The target was a DinB-like domain-containing protein from Chloroflexota.

Target sequence: MSIRGDQDQPSPEEVERYKRVFQAAWMAFDRAVKAAEGRQLRKGPRGGGRELAGILEHVAGADLSYLSSLGWKVKPSSNVDLPEQFDFIRSEILKGIDAAAGGQLPAVGPKGGKKWPLRFFARYATWHVVDHTWEIEDRIL

Starting binder, a nanobody: QVQLQESGGGLVQAGGSLRLSCAASGSSVSYDVMGWYRQAPGKQREFVAISFMGRRREAGSVKGRFTISRDNAKNTVYLQMNSLEPEDTAVYYCNVLDSEGEYWGQGTQVTVSA

In silico complex, binder last:
């Protein structure tokens, strides 16, 4: 759901703020991942729940999907390890933010549908990262 | 640079309530990742609650009893603790993460007697 103002072009100050918000979310996620390394994660009531590697893969895939919805297309590489893939994706997020703020992205999203406004992308993608930060931290045994 | 000051801890009987506060000074924390953690004697520090950009989550062990909230105008985060149990006895810590670092408060003791 769009929030009021999501369709407006952001100021340079808002753009820098979104970048700082992403970086804070990434630091929180990385801290949770580091705390969980070598530890088991509690399973759900029905024995479900992703292992840590699965959570990482899910977050990486989701970020790529959100970038595509923003109109910033990247080609993921299967030839690099997961930390290097995160570094790449995060660099592309920062570039995508700049491109969106500068009016440099297509008017329509992938497959001809709606393109995500930058403010919506920033809120949704950072919320998703922090949701999985909560999942990891809550599940550490 | 952010400095954090917790308050509101104390001694309470089981079934009671407490409200913890964490006032941030030095800079605004409205876009930061803020949370509460606790450490009981002889245990590792554990996650209690987290707040980010209008969203909040509480740990499963306290869900329905504890609620994190924010007052951005006062630069303060709260933890409302209801239906307290002796197992909630711990030092409670406020935590902030921003793009530049991690900040912790000094901790406030919560003791729940049977």
């Amino acid at each position: 759901m769009s929030i009021r103002g999501d369709q407006d072009q952001p100021s340079p100050e808002e753009v820098e703020r979104y970048k700082r918000v992403f970086q804070a979310a990434w630091m929180a996620f990385d801290r949770a991942v580091k705390a969980a390394e070598g530890r088991q994660l509690r399973k759900g009531p029905r024995g479900g729940g992703r292992e840590l590697a699965g959570i990482l893969e899910h977050v990486a895939g989701a970020d790529l999907s959100y970038l595509s919805s923003l109109g910033w297309k990247v080609k993921p590489s299967s030839n690099v390890d997961l930390p290097e893939q995160f570094d790449f994706i995060r660099s592309e997020i920062l570039k995508g933010i700049d491109a969106a703020a500068g009016g440099q992205l297509p008017a329509v999203g992938p497959k001809g549908g709606k393109k995500w406004p930058l403010r919506f992308f920033a809120r949704y993608a950072t919320w998703h990262v922090v949701d999985h930060t909560w999942e990891i931290e809550d599940r550490i045994l | 640079q952010v400095q954090l000051q917790e308050s509101g801890g104390g001694l309470v009987q089981a079934g009671g309530s407490l409200r913890l506060s964490c006032a941030a000074s030095g800079s605004s924390v409205s876009y930061d990742v803020m949370g509460w953690y606790r450490q009981a004697p002889g245990k590792q520090r554990e996650f209690v609650a987290i707040s980010f950009m209008g969203r909040r989550r509480e740990a499963g062990s306290v869900k329905g009893r504890f609620t994190i909230s924010r007052d951005n105008a006062k630069n303060t985060v709260y933890l409302q603790m209801n239906s307290l149990e002796p197992e909630d006895t711990a030092v409670y810590y406020c935590n902030v993460l921003d793009s530049e670092g991690e900040y912790w408060g000094q901790g406030t003791q919560v003791t729940v007697s049977a």

The structures here, and the direction of every change in binding, were computed and never checked by measurement.

## Mutant 1: N95Q

N95 sat in the binder's CDR3 and hydrogen-bonded to the target's R31. N95Q kept the amide group but put it on a longer side chain.

Against the target, the N95Q mutant was predicted to perform far worse than the starting binder, which stayed the current lead. The model found no placement it could trust, so the fate of the R31 contact is unknown. The extra length may have been hard to fit here.

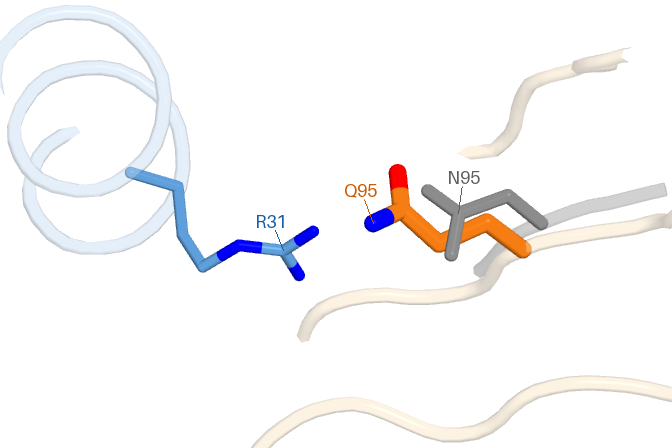
N95Q, with the old side chain in gray, the new one in orange and target residue R31 in blue. The close-ups each come from a single predicted structure, whose polar contacts are dashed; the discussion ignores those that don't recur across predictions.

## Mutant 2: D98T

D98, also in CDR3, only grazed A24 and M27 on the target. D98T swapped a negative charge for a smaller, uncharged polar side chain.

For the D98T mutant, we'd expect binding to be far stronger than the starting binder's, and it became the current lead. T98 made the same glancing contacts, while the binder's I50 now also reached the target's V130. These contacts hardly explain so large a gain; removing a charge beside nonpolar A24 and M27 may have helped.

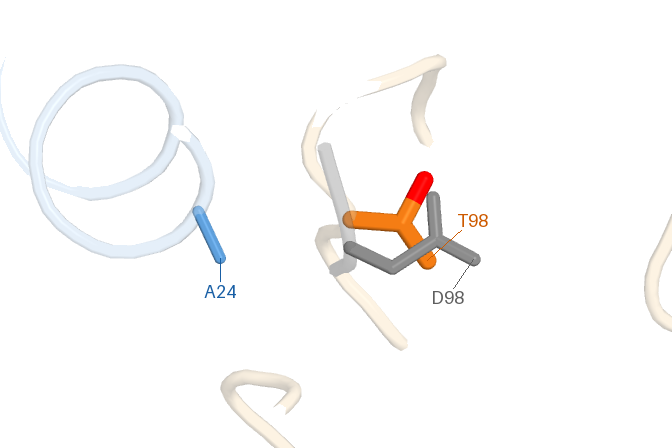
D98T beside target residue A24.

## Mutant 3: Y31D/E100V

Y31 in CDR1 lay against the target's R17 and V21. E100 in CDR3 had only a marginal contact with the target's R20. Y31D introduced a negative charge, and E100V removed one.

For the Y31D/E100V mutant, predicted affinity for the target rose far above the current lead's, and both mutations were carried forward. D31 still touched R17 and V21 and added a salt bridge to R17. V100 moved its slight contact to M27. The new charge pair is a likely contributor, but the two mutations were never separated.

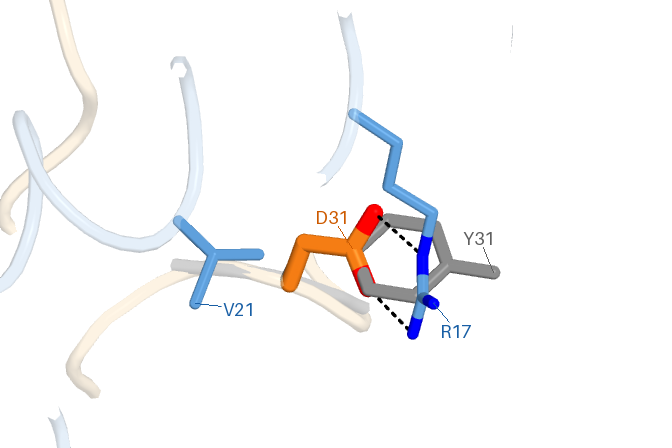
Y31D beside target residues R17 and V21.

## Mutant 4: R57W

R57 in CDR2 lay against the target's W127 and W134 and formed a salt bridge with its D131. R57W replaced the positive charge with a large aromatic ring.

Predicted binding strength for the R57W mutant seemed far lower than for the current lead, which was kept. W57 held no lasting contact with the target, and the binder shifted: D31 lost V21, V33 lost A28 and F47 lost D138. Tryptophan has no charge to pair with D131, which probably mattered.

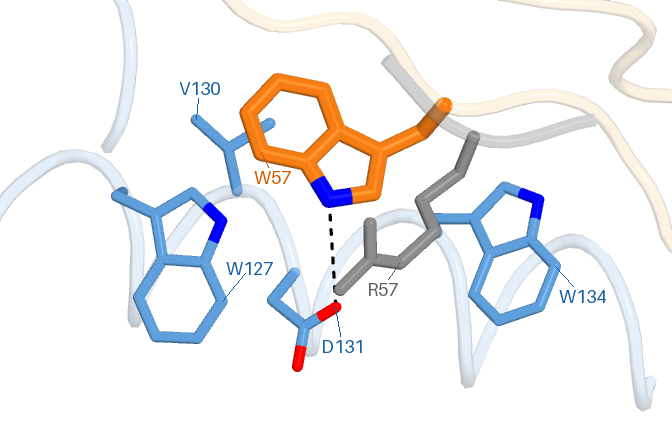
R57W near target residues W127, V130, D131 and W134.

## Mutant 5: V33I/N95K/L97P

V33 in CDR1 rested on the target's A24 and A28. In CDR3, N95 hydrogen-bonded to R31, and L97 covered M27, A28 and R31. The mutations enlarged the first, gave the second a positive charge and made the third a rigid proline.

With V33I/N95K/L97P, the binder was now predicted to bind the target far less readily, so the lead stayed. I33 moved to A25 and V130, K95 formed a salt bridge with the target's E137, and P97 kept only A28. Elsewhere, Y37 lost its hydrogen bond to R31. Placing lysine where N95 had met the positive R31 may have hurt, but no single mutation can be blamed.

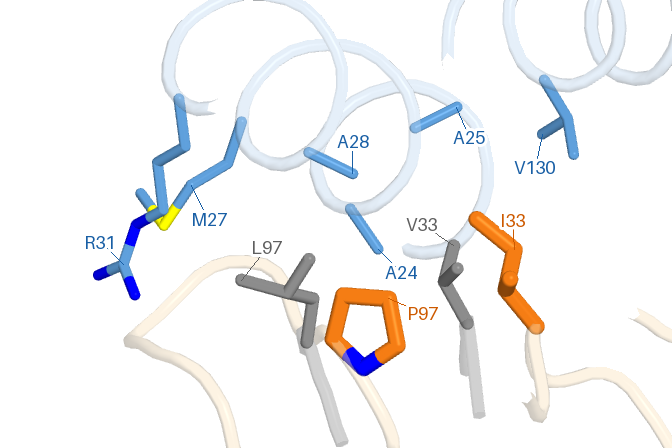
V33I and L97P near target residues A24, A25, M27, A28, R31 and V130.

## Mutant 6: D31M/I50L/E58W

D31 held its salt bridge with R17 and also touched V21. In CDR2, I50 lay on the target's V130 and W134, while the backbone of E58 hydrogen-bonded to W134. D31M removed a charge, I50L reshaped a hydrophobic side chain and E58W brought in a bulky aromatic.

The D31M/I50L/E58W mutant showed far poorer predicted binding than the current lead, which remained in place. With no reliable placement, the new contacts can't be read. Methionine can't form a salt bridge with R17, a plausible part of the loss, though the other two mutations may share it.

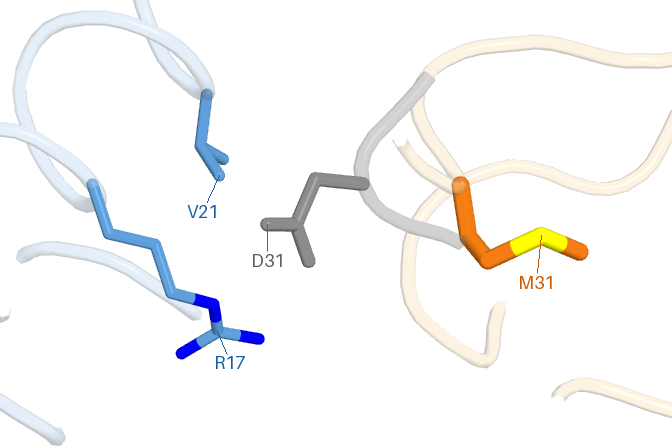
D31M near target residues R17 and V21, with the mutant laid onto the earlier design's pose.

## Mutant 7: V33K/I50G/R57L

V33 touched A24 and A28, I50 touched V130 and W134, and R57 combined contact with W127 and W134 with its salt bridge to D131. V33K put a charge in a hydrophobic spot, I50G removed a side chain and R57L removed a charge.

Against the target, the V33K/I50G/R57L mutant was predicted to perform far worse than the current lead, which was retained. K33 paired with E137 and reached A28, T133 and W134. G50 had little contact left, and L57 kept only W134. The binder's R55 took up a salt bridge with D131, yet the prediction still fell. Lost hydrophobic contact at position 50 is one likely cause among the three changes.

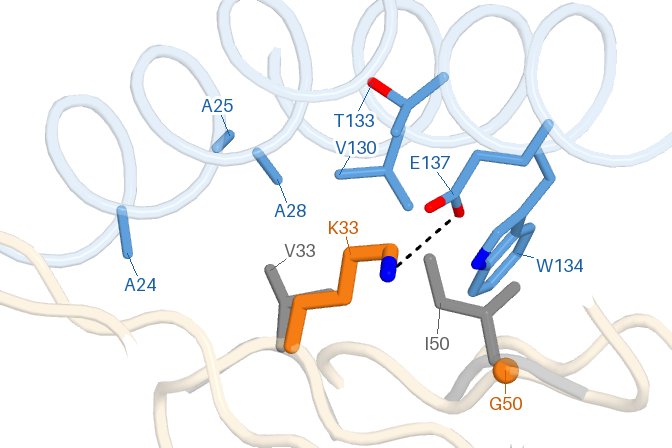
V33K and I50G near target residues A24, A25, A28, V130, T133, W134 and E137.

## Mutant 8: F52L/M53L/L97V

F52 in CDR2 covered V21, A25, T126, W127 and V130 on the target. Its neighbor M53 touched V21, and L97 in CDR3 met M27, A28 and R31. All three mutations kept a hydrophobic side chain, two of them smaller than before.

For the F52L/M53L/L97V mutant, we'd expect binding to be stronger than the current lead's, and all three mutations were carried forward. L52 kept V21, T126 and V130. L53 stayed on V21, and its backbone hydrogen-bonded to R123. V97 kept M27 and A28, while I50 exchanged W134 for T133. Some contacts were lost as well, so the contacts alone don't account for the gain.

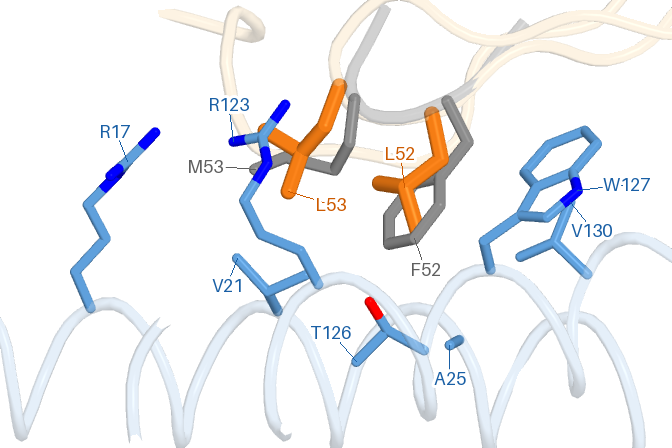
F52L and M53L near target residues R17, V21, A25, R123, T126, W127 and V130.

## Mutant 9: T98L

T98 made slight contacts with the target's Q23, A24 and M27. T98L exchanged a small polar side chain for a larger hydrophobic one.

For the T98L mutant, predicted affinity for the target fell below the current lead's, and T98 was kept. L98 still only brushed A24 and M27, and the neighboring S99 gained contact with Q23. The contacts don't explain the drop, but they show that the larger hydrophobic side chain found no better hold here.

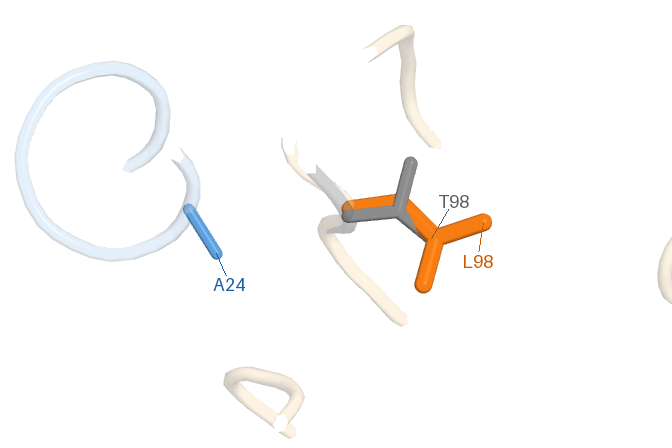
T98L beside target residue A24.

## Mutant 10: N95Y

N95 still hydrogen-bonded to the target's R31. N95Y put a large aromatic side chain in its place.

Predicted binding strength for the N95Y mutant seemed far lower than for the current lead, which stood. Y95 lay against R31 but no longer hydrogen-bonded to it. The lost bond and the added bulk both probably counted.

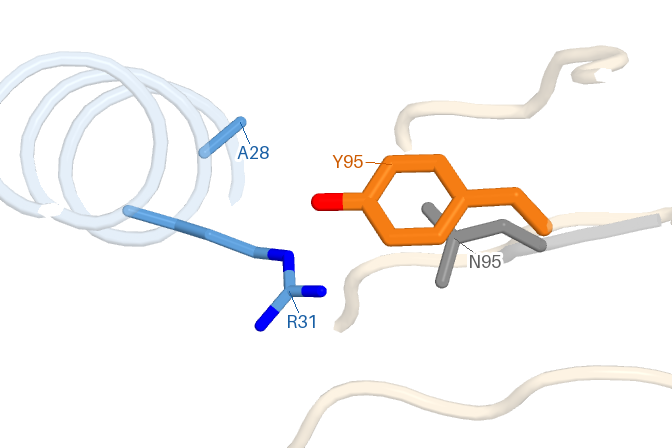
N95Y near target residues A28 and R31.

## Mutant 11: E58Y/E102S

The backbone of E58 hydrogen-bonded to the target's W134, and E102 in CDR3 formed a salt bridge with R31. Both mutations removed a negative charge.

With E58Y/E102S, the binder was now predicted to bind the target less readily, and the lead didn't change. Y58 kept the backbone hydrogen bond. S102 had a hydrogen bond to R31 in place of the salt bridge. Losing that charge pair is the likelier reason, although E58Y wasn't tested alone.

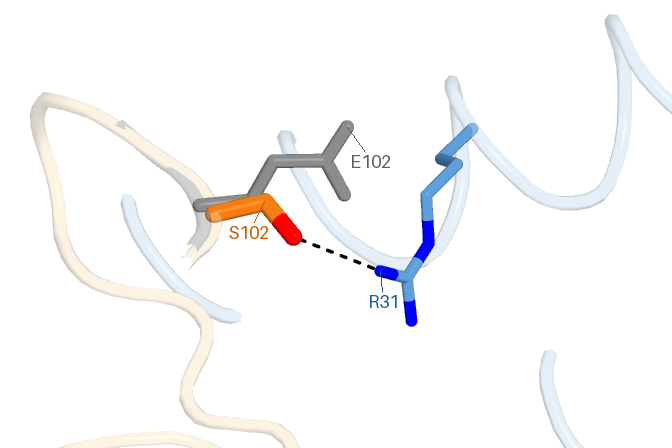
E102S beside target residue R31.

## Mutant 12: L52I/R57V

L52 lay on V21, T126 and V130 of the target. R57 touched W127 and W134 and paired with D131. L52I changed the shape of a hydrophobic side chain, while R57V removed a charge and much of the reach.

The L52I/R57V mutant showed far poorer predicted binding than the current lead, which was kept. The binder took a different pose, with I52 on R123 and W127 and V57 on A24. Valine can't replace arginine's salt bridge with D131, a probable factor, but the share due to L52I is unknown.

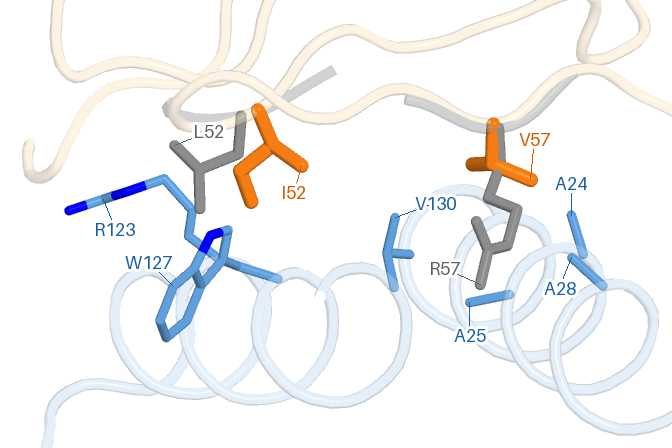
L52I and R57V near target residues A24, A25, A28, R123, W127 and V130, with the old binder laid onto the new pose.

## Mutant 13: L53H

L53 touched the target's V21, and its backbone hydrogen-bonded to R123. L53H made the side chain polar and aromatic.

Against the target, the L53H mutant was predicted to perform about on par with the current lead, so L53 stayed. H53 kept V21 but lost the backbone hydrogen bond to R123. That bond therefore seems to have added little.

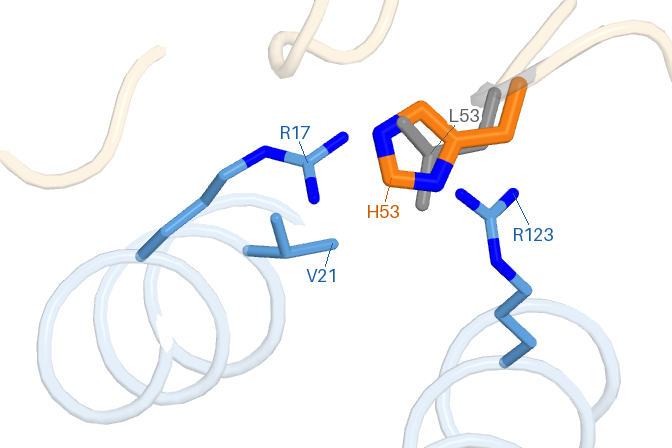
L53H near target residues R17, V21 and R123.

## Mutant 14: R56K

R56 in CDR2 had only a passing contact with the target's W127. R56K preserved the positive charge.

For the R56K mutant, we'd expect binding to be about on par with the current lead's, and R56 was retained. K56 met W127 just as lightly. With the charge unchanged and so little contact at stake, a flat result is unsurprising.

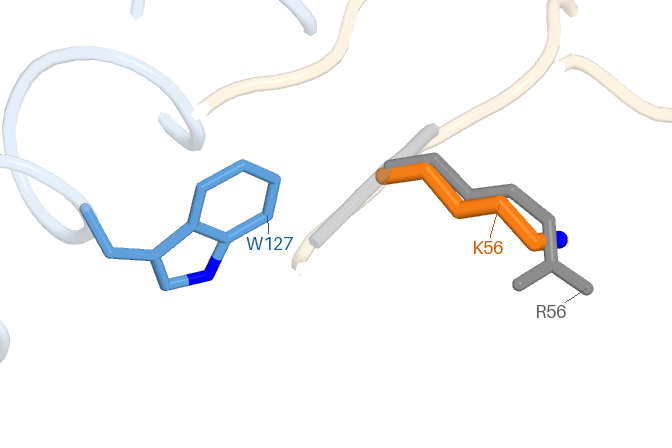
R56K beside target residue W127.

## Mutant 15: S99A

S99 in CDR3 rested against the target's R20. S99A removed its hydroxyl group.

For the S99A mutant, predicted affinity for the target stayed roughly level with the current lead's, and S99 remained. A99 still rested on R20, so the hydroxyl was probably not needed.

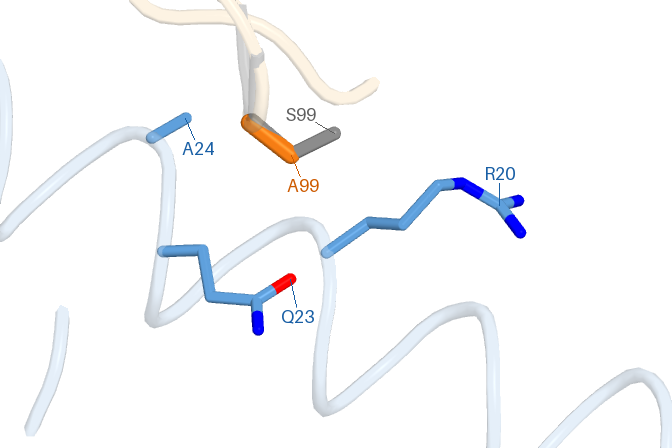
S99A near target residues R20, Q23 and A24.

## Mutant 16: E58D/V100T/G101F

E58 offered its backbone hydrogen bond to the target's W134. V100 and G101, both in CDR3, had only faint contact with M27. E58D shortened an acidic side chain, V100T added polarity and G101F added a large ring.

Predicted binding strength for the E58D/V100T/G101F mutant seemed about level with the current lead's, and none of the three was carried forward. D58 kept the backbone hydrogen bond, and T100 and F101 still only skimmed M27. The unchanged contacts fit the result, though opposing small effects could be hidden.

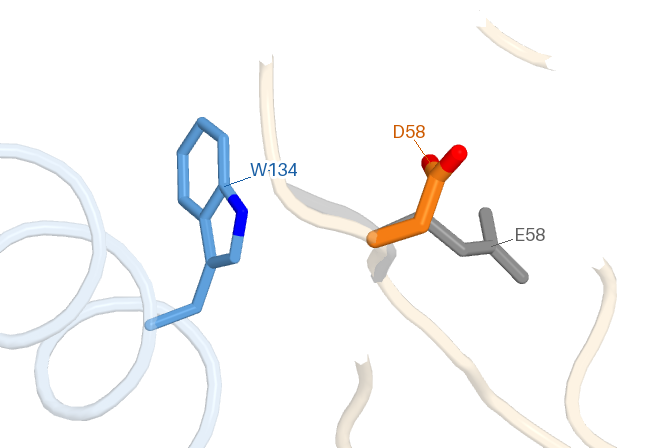
E58D beside target residue W134.

## Mutant 17: D31Q/T98N/S99V

D31 paired with R17 and touched V21, T98 had light contact with Q23, A24 and M27, and S99 rested on R20. D31Q removed a charge but stayed polar, T98N brought in an amide and S99V added hydrophobic bulk.

With D31Q/T98N/S99V, the binder was now predicted to bind the target far less readily, and the lead was unchanged. No dependable placement emerged. Neutral glutamine can't form the salt bridge with R17, which may explain part of the loss.

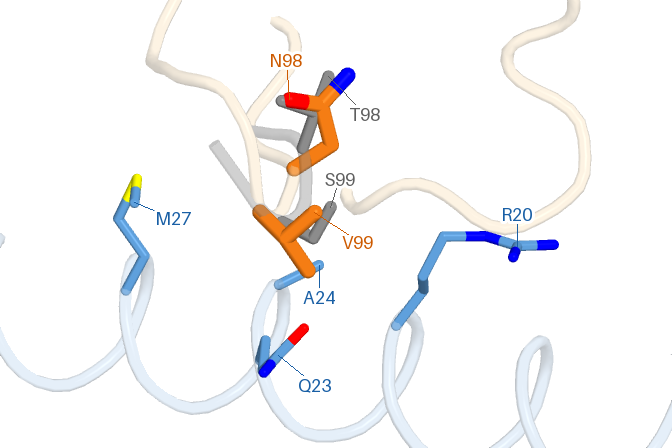
S99V and T98N near target residues R20, Q23, A24 and M27, with the mutant laid onto the earlier design's pose.

## Mutant 18: D31G/V97I

D31 held R17 and V21, and V97 lay on M27 and A28. D31G removed a whole side chain, while V97I enlarged a hydrophobic one.

The D31G/V97I mutant showed poorer predicted binding than the current lead, which was kept. G31 had only faint contact with V21 and A24, and its link to R17 was gone. I97 added R31 to its contacts, and E102 also lay against R31. The extra contact didn't make up for the loss, which probably came at least partly from the missing charge at position 31.

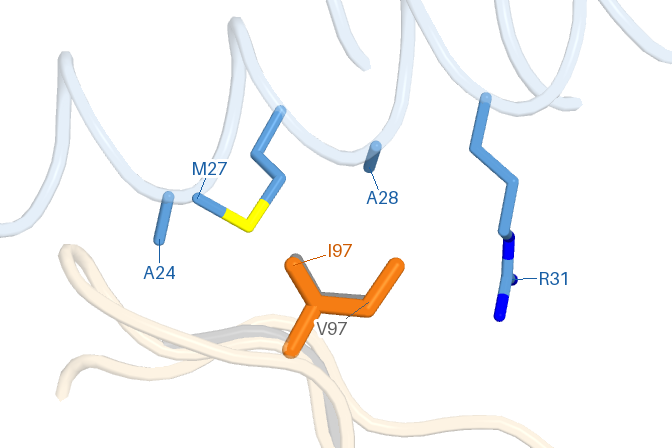
V97I near target residues A24, M27, A28 and R31.

## The best design

The overall best was the lead set by F52L/M53L/L97V, which also carried D98T and Y31D/E100V. It was predicted to bind far better than the starting binder.

Final binder: QVQLQESGGGLVQAGGSLRLSCAASGSSVSDDVMGWYRQAPGKQREFVAISLLGRRREAGSVKGRFTISRDNAKNTVYLQMNSLEPEDTAVYYCNVVTSVGEYWGQGTQVTVSA

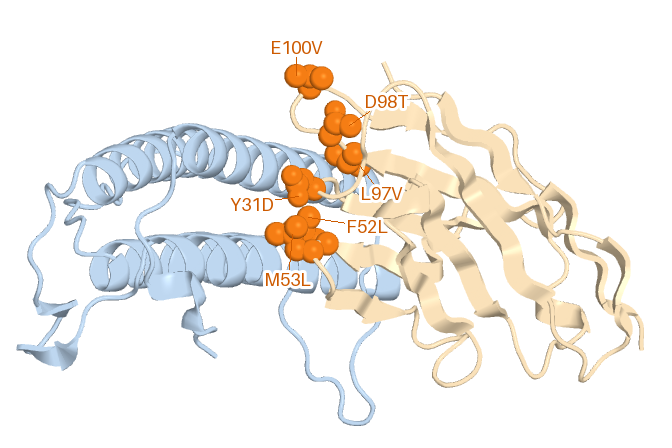
The whole final complex, with the target in pale blue, the binder in pale orange and the side chains that differ from the start as orange spheres.

## What this target wants from a binder

The predictions favor charge pairs around a hydrophobic center. Position 57 wants arginine, which pairs with the target's D131 and lies against W127 and W134. Tryptophan failed there alone, and leucine and valine failed in combinations. Position 31 favors aspartate facing R17; every neutral replacement came with a weaker prediction, though always alongside other mutations. Glutamate at 102 suits R31, with the same caution.

Position 95 wants asparagine, hydrogen-bonded to R31. Glutamine and tyrosine each failed alone, and lysine failed in company. Threonine is the best choice tested at 98, where both aspartate and leucine did worse in single swaps.

Between these, modest hydrophobic side chains suit the binder's positions 33, 50, 52 and 97, which meet A24, A28, V21, T126, V130, T133 and M27. Avoid charge at 33 and glycine at 50, though neither was tested alone. Positions 53, 56 and 99 tolerated the single swaps tried and look like places to adjust other properties.